A phenylalanine in a loop near the end of the chain is the landmark of this site on small ribosomal subunit protein bS6 from Chlamydiota. Lysines follow it along the loop, and nearby strands offer a mix of nonpolar and charged side chains. Our design is a 71-residue minibinder. Every structure and binding effect described here is computed, and none is measured.

Target sequence: MKKDTNQLYEGMYILNATLSEEARNKALDRISAGIMERGGEVHKVHDQGRKKLSYEIRGSREGYYYLLYFSATKSKLAELWKEYHLNEDLLRFMTLQAETVKETIEFKKLPE

Starting binder: GREEAEKLMEALKNMTVKEAMEYLKNKNPKAFKDEEFSGDVYLMVRLVKMGATADDKEKILKFLEYILKNQ

Computed backbone of the complex, before any changes:
């Protein structure tokens, strides 16, 4: 069953570490624009920084990790995923349904 | 110990986030009564699933060791 109702998602994205800051911002803008062009909305972007990867992806062992909170319909999300698979700047992505927009993303309680 | 935590980290890669959270909660339900701990585990599981663990590997393993401890 496909619906026009927007749902909230958290999207995790790893961008290629070889991108300059300008190219990285353009790649992130392209991701945001893709959402908005399909009637969605980007609510929050968390820059989680440059991270070392546990395995190589397309020749890279590092990437820039972003977490986006955005709204989209389920059918438009499937269209976004197809676009992401063709995006050479985007090393990896994962999308989860969310209930709230998180304003902070950090570990709060570490076992000792 | 540490060897079991490393094996668990690899196993989590083959689960969905939902499956991983349920599996870990079932391993140590008492620990998951703490909402902040549960939230940190969710963040950890997302990092594991994204393959972005190298900078946080020791932290992740400590979470897993804690979950496996004293069931």
């Amino acid at each position: 069953m496909k619906k026009d109702t927007n749902q909230l998602y958290e999207g995790m994205y790893i961008l290629n570490a070889t991108l300059s800051e300008e190219a990285r911002n353009k790649a992130l803008d392209r991701i945001s624009a893709g959402i908005m062009e399909r009637g969605g909305e980007v609510h929050k972007v968390h820059d989680q920084g440059r991270k070392k990867l546990s395995y190589e992806i397309r020749g890279s062992r590092e990437g820039y990790y972003y977490l986006l909170y955005f709204s989209a319909t389920k059918s438009k999300l499937a269209e976004l995923w197809k676009e992401y698979h063709l995006n050479e700047d985007l090393l990896r992505f994962m999308t989860l349904q969310a209930e709230t927009v998180k304003e902070t993303i950090e570990f709060k309680k570490l076992p000792e | 110990g540490r060897e079991e935590a490393e094996k668990l980290m690899e196993a989590l890669k083959n689960m969905t986030v939902k499956e991983a959270m349920e599996y870990l909660k079932n391993k140590n339900p008492k620990a998951f009564k703490d909402e902040e701990f549960s939230g940190d585990v969710y963040l950890m599981v997302r990092l594991v699933k994204m393959g972005a663990t190298a900078d946080d590997k020791e932290k992740i393993l400590k979470f897993l060791e804690y979950i496996l401890k004293n069931q």

The binder's helix 4 spans the site, with Leu43, Met44 and Leu47 against target Phe107 and Met50 against the strands. The following loop runs beside target Lys51 to Ser54, and helix 5 meets target Phe107 to Pro111. Each step makes one or more swaps in the parent, the best binder so far.

## Step 1: Position 54

Does Ala54→Glu weaken or strengthen association with the target?

Result: It strengthens predicted binding, and this variant becomes the parent. The loop residue keeps its backbone hydrogen bond and packing with target Lys52 and now also reaches target Ser54. Extra reach with that bond intact may explain the gain, although binder Tyr42 loses touch with target Leu96.

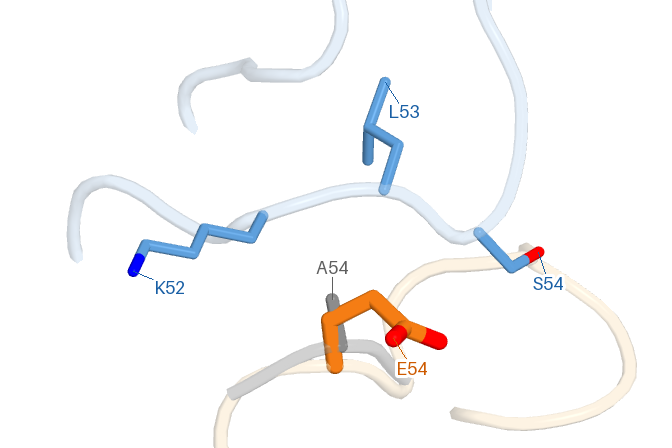
Ala54→Glu beside target Lys52, Leu53 and Ser54, with the old side chain gray, the new one orange and target residues blue. The close-ups each come from a single predicted structure, whose polar contacts are dashed; only those that persist from model to model count as bonds in the text.

## Step 2: Positions 40, 55 and 63

Does Asp40→Ala + Asp55→Glu + Phe63→Tyr cost us any binding?

Result: Yes, the predicted loss is large, and the parent stays. In the parent, Asp40 hydrogen-bonds to the backbone of target Lys108 and Lys109, Asp55 bonds to that of target Lys52, and Phe63 touches target Phe107 and Pro111. Alanine cannot make those side-chain bonds, but the variant has no reliable placement and no single swap can be blamed.

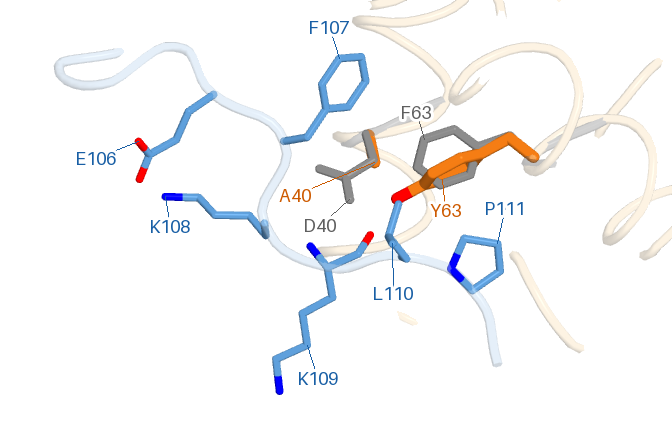
Phe63→Tyr + Asp40→Ala laid onto the parent's pose, beside target Glu106 to Pro111.

## Step 3: Positions 50, 54 and 56

Will the target be bound less tightly after Met50→Ile + Glu54→Tyr + Asp56→Met?

Result: Yes, far less tightly by prediction, with no dependable pose. The parent's Met50 nestles among target Met12, Ile14, Tyr65 and Met94, where branched isoleucine may fit poorly. Replacing Asp56 also removes the charge that pairs with target Lys51.

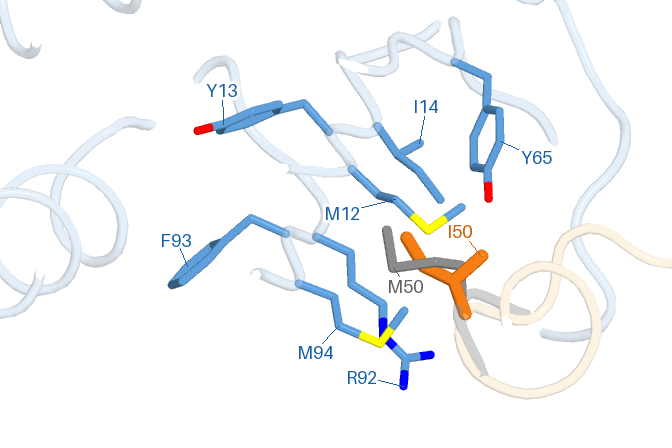
Met50→Ile among target Met12, Ile14, Tyr65 and Met94.

## Step 4: Positions 43, 52 and 54

How would binding shift with Leu43→Ala + Ala52→Leu + Glu54→Met?

Result: It is expected to weaken greatly. Leu52 adds contacts with target Ile14, Leu53 and Tyr65, but Ala43 no longer reaches target Ile105 and Glu106, and Met54 lacks the backbone bond to target Lys52. New packing in one place apparently need not repay losses elsewhere.

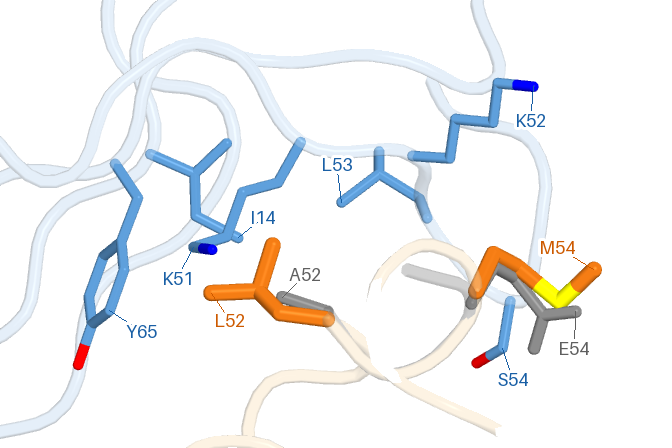
Ala52→Leu + Glu54→Met near target Ile14, Lys51 to Ser54 and Tyr65.

## Step 5: Position 59

How does Lys59→His affect the thermodynamic favourability of binding?

Result: Computed favourability goes down. This helix 5 residue still lies against target Phe107 and Leu110, and binder Tyr42 even regains target Leu96, so the contacts do not explain the decline.

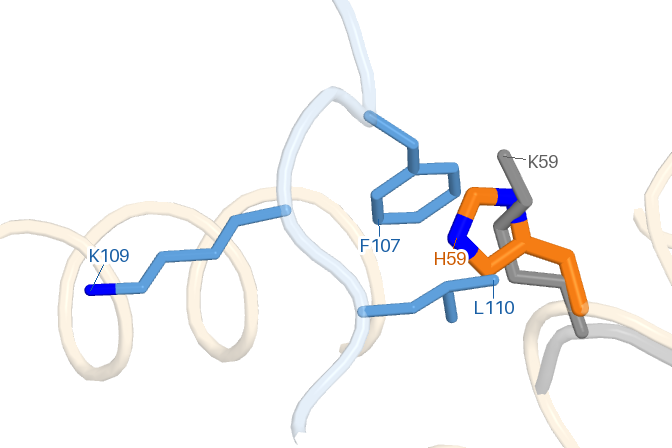
Lys59→His beside target Phe107, Lys109 and Leu110.

## Step 6: Positions 46, 63 and 66

Does binding get worse or better with Arg46→His + Phe63→Lys + Tyr66→Ile?

Result: Far worse, the prediction says, and the binder's position becomes uncertain. Histidine, shorter and mostly neutral, is unlikely to preserve Arg46's salt bridge to target Glu10. The other swaps remove aromatic rings from target Pro111, and such rings generally stack well on proline.

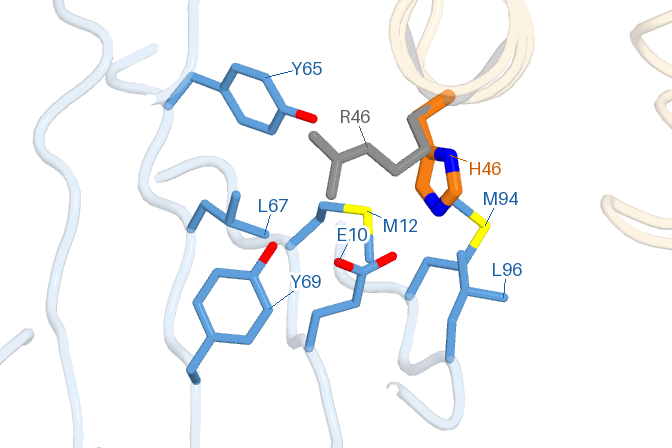
Arg46→His laid onto the parent's pose, near target Glu10, Met12, Leu67 and Leu96.

## Step 7: Position 59

Is association weakened or strengthened by Lys59→Glu?

Result: Modelled association weakens sharply, and no convincing complex forms. The parent's lysine rests on target Phe107 and Leu110. Since histidine also falls short, lysine's length, its positive charge or both may matter.

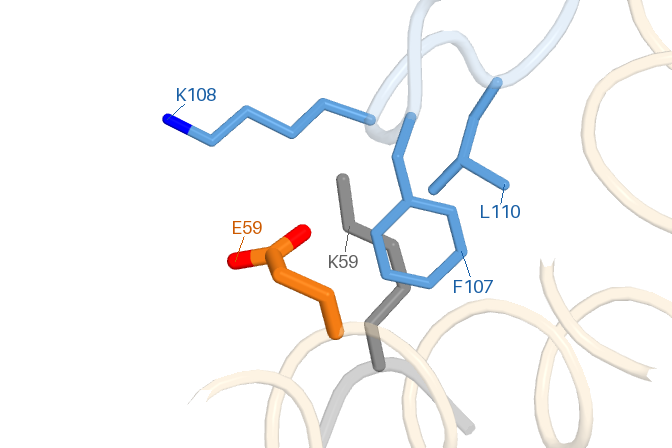
Lys59→Glu beside target Phe107, Lys108 and Leu110.

## Step 8: Position 36

Is there a cost in binding to Glu36→Leu?

Result: Yes, a large predicted cost, with the pose unresolved. Glu36, early in helix 4, touches target Lys108. An acid plausibly suits this lysine-rich stretch better than a nonpolar side chain, even without a salt bridge.

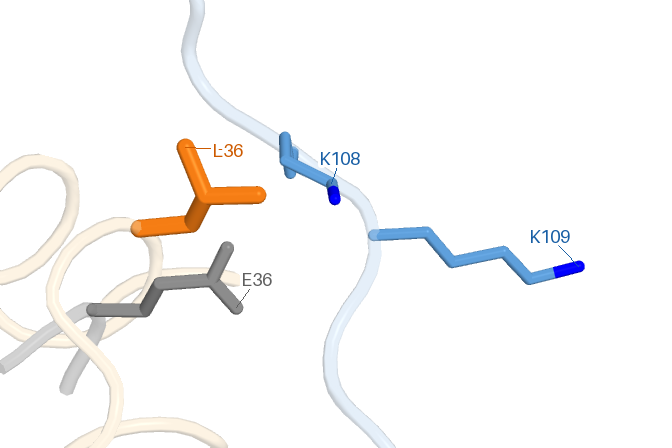
Glu36→Leu beside target Lys108 and Lys109.

## Step 9: Position 40

Will Asp40→Trp leave the target less tightly bound?

Result: Yes, the computed hold is much looser. Tryptophan still touches target Lys108 but loses target Phe107 and the hydrogen bonds to the target backbone. Binder Leu47 also parts from target Phe107, and binder Val17 from target Met94. A small hydrogen-bond acceptor seems to secure this loop as a bulky ring cannot.

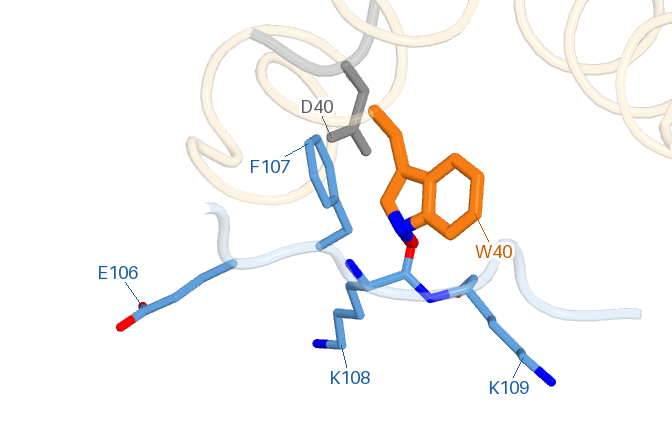
Asp40→Trp beside target Glu106 to Lys109.

## Step 10: Position 44

How would binding shift if the binder took on Met44→Tyr?

Result: It is predicted to weaken considerably. Tyrosine still meets target Phe107, but its binder neighbours suffer: Asp40 loses its bond to target Lys109, Leu43 loses target Glu106, and Leu47 loses target Phe107. The rigid ring may displace a loop that flexible methionine accommodates.

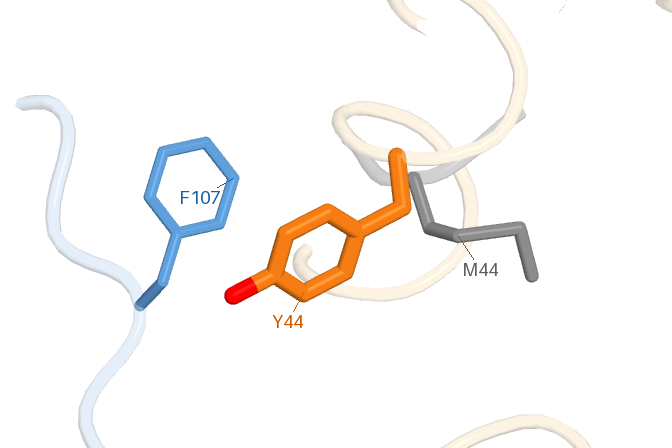
Met44→Tyr beside target Phe107.

## Step 11: Position 36

What does Glu36→Tyr do to the favourability of binding?

Result: Predicted favourability drops steeply, and the binder cannot be placed reliably. Tyrosine, like leucine, removes the negative charge beside target Lys108, which supports the case for an acid here.

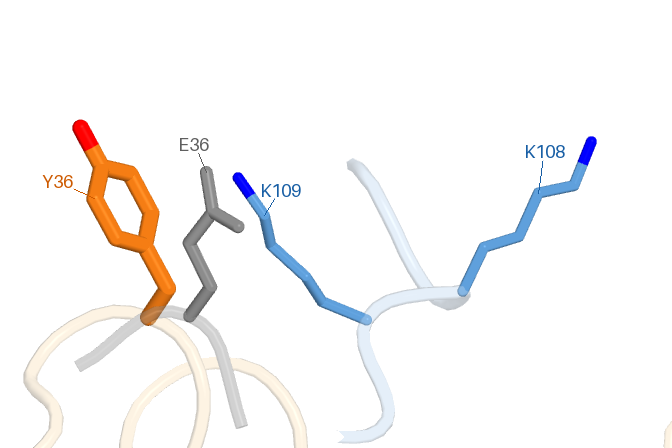
Glu36→Tyr beside target Lys108 and Lys109.

## Step 12: Positions 17, 50 and 55

Is binding worse or better with Val17→Met + Met50→Asp + Asp55→Arg?

Result: Much worse as modelled, without a trustworthy pose. Asp50 would bring charge into a largely nonpolar patch, Arg55 could repel target Lys52, and Met17 might crowd target Met94 and Leu96, which valine touches. Any of these could contribute.

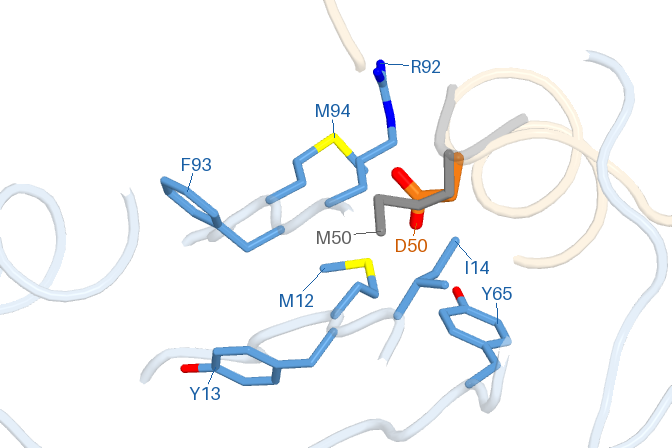
Met50→Asp laid onto the parent's pose, among target Met12, Ile14, Tyr65 and Met94.

## Step 13: Positions 36, 51 and 59

Does Glu36→Asp + Gly51→Gln + Lys59→Trp weaken or strengthen association?

Result: It greatly weakens predicted association and leaves the arrangement unclear. Gly51 makes a backbone hydrogen bond with target Ser54, perhaps in a shape glutamine adopts less easily. The variant also gives up the lysine on target Phe107 and Leu110, so the cause is not isolated.

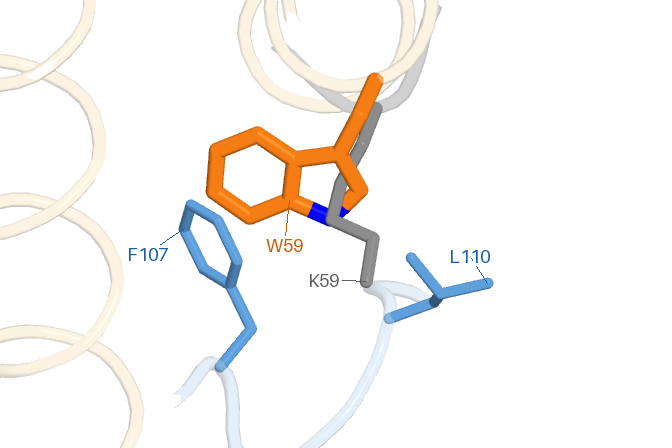
Lys59→Trp laid onto the parent's pose, beside target Phe107 and Leu110.

## Step 14: Positions 42, 52 and 62

Do we give up any binding with Tyr42→Trp + Ala52→Phe + Lys62→Ile?

Result: Yes, a great deal by computation, and no clear pose emerges. Tryptophan lacks the hydroxyl Tyr42 offers target Glu10, and phenylalanine may be too large where Ala52 meets target Lys51. Lys62 only grazes target Pro111, making it a less obvious suspect.

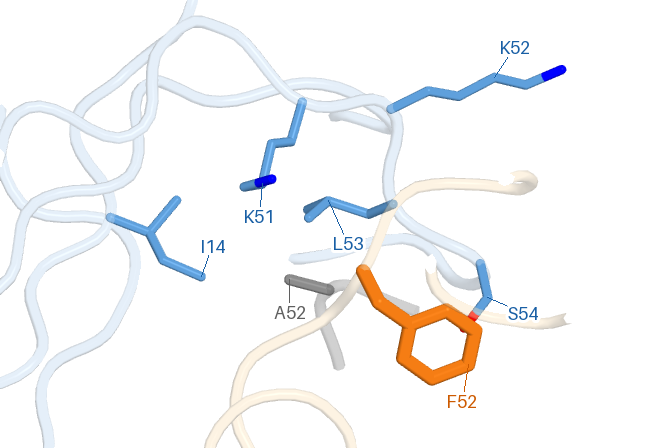
Ala52→Phe near target Ile14 and Lys51 to Ser54.

## Step 15: Position 54

Will the target be held less tightly after Glu54→Gly?

Result: Yes, the predicted hold is far weaker and the pose doubtful, so the step 1 design remains the parent. Glycine has no side chain to lay against target Lys52 and Ser54, and its flexibility may unsettle the loop's backbone pairing.

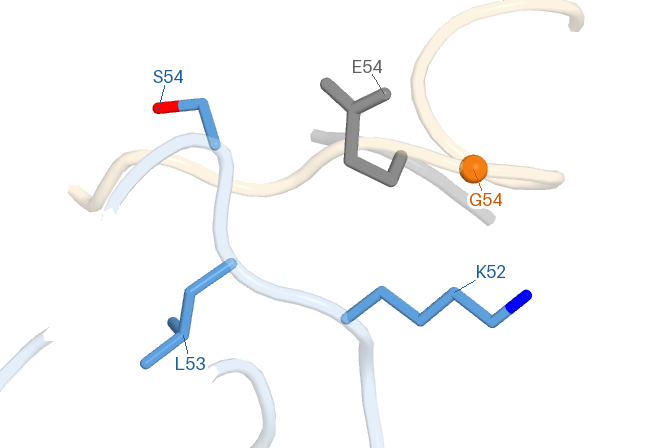
Glu54→Gly beside target Lys52, Leu53 and Ser54.

## Step 16: Positions 36, 46 and 63

How would binding shift with Glu36→Asp + Arg46→Lys + Phe63→Tyr?

Result: It is expected to strengthen, and these swaps are kept. Asp36 touches target Lys109 as well as Lys108. Lys46 loses target Leu67 but preserves the salt bridge to target Glu10. Tyr63 retains target Phe107 and Pro111, adds target Lys109 and Leu110, and hydrogen-bonds to that lysine's backbone. Binder Tyr42 also regains target Leu96.

Keeping each side chain's character while refining its fit may be what helps. No swap earns the credit alone, and Asp36 and Tyr63 each appear earlier in a rejected combination.

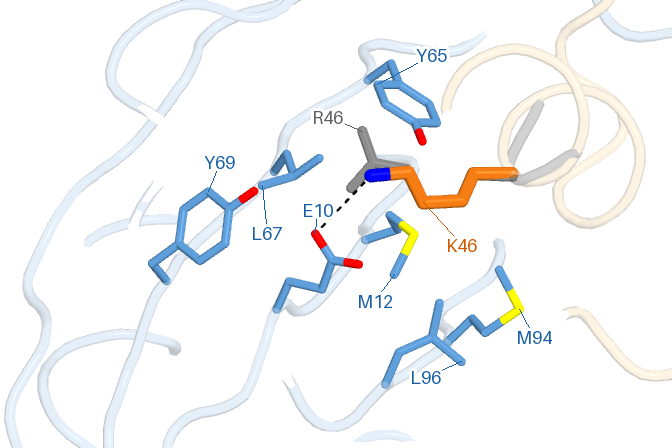
Arg46→Lys near target Glu10, Met12, Leu67 and Leu96.

## The final design

The best design carries Glu36→Asp + Arg46→Lys + Ala54→Glu + Phe63→Tyr. It is predicted to bind far better than the start, with a confidently modelled interface.

Final binder: GREEAEKLMEALKNMTVKEAMEYLKNKNPKAFKDEDFSGDVYLMVKLVKMGATEDDKEKILKYLEYILKNQ

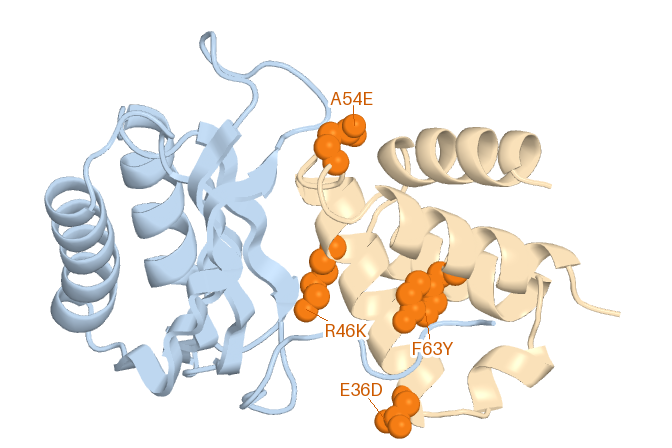
The whole final complex, with the target pale blue, the binder pale orange and side chains that differ from the start as orange spheres.

## What this target wants

Along the target's Phe107 loop, the predictions favor a binder with nonpolar Leu43, Met44 and Leu47, acids at 36 and 40, lysine at 59, and aromatic rings at 63 and 66. Against the strands, they favor Met50 in the nonpolar patch, with Tyr42 and a positive residue at 46 facing target Glu10. The favored binder loop keeps small residues at 51 and 52 and acids at 54 to 56.

Single swaps support the preferences at 36, 40, 44, 54 and 59, while the rest are inferred from contacts and combined swaps. The predictions argue against bulky rings at 40 or 44, leucine or tyrosine at 36, glycine at 54, and histidine or glutamate at 59. More broadly, they favor preserving hydrogen bonds to the target's backbone over adding bulk.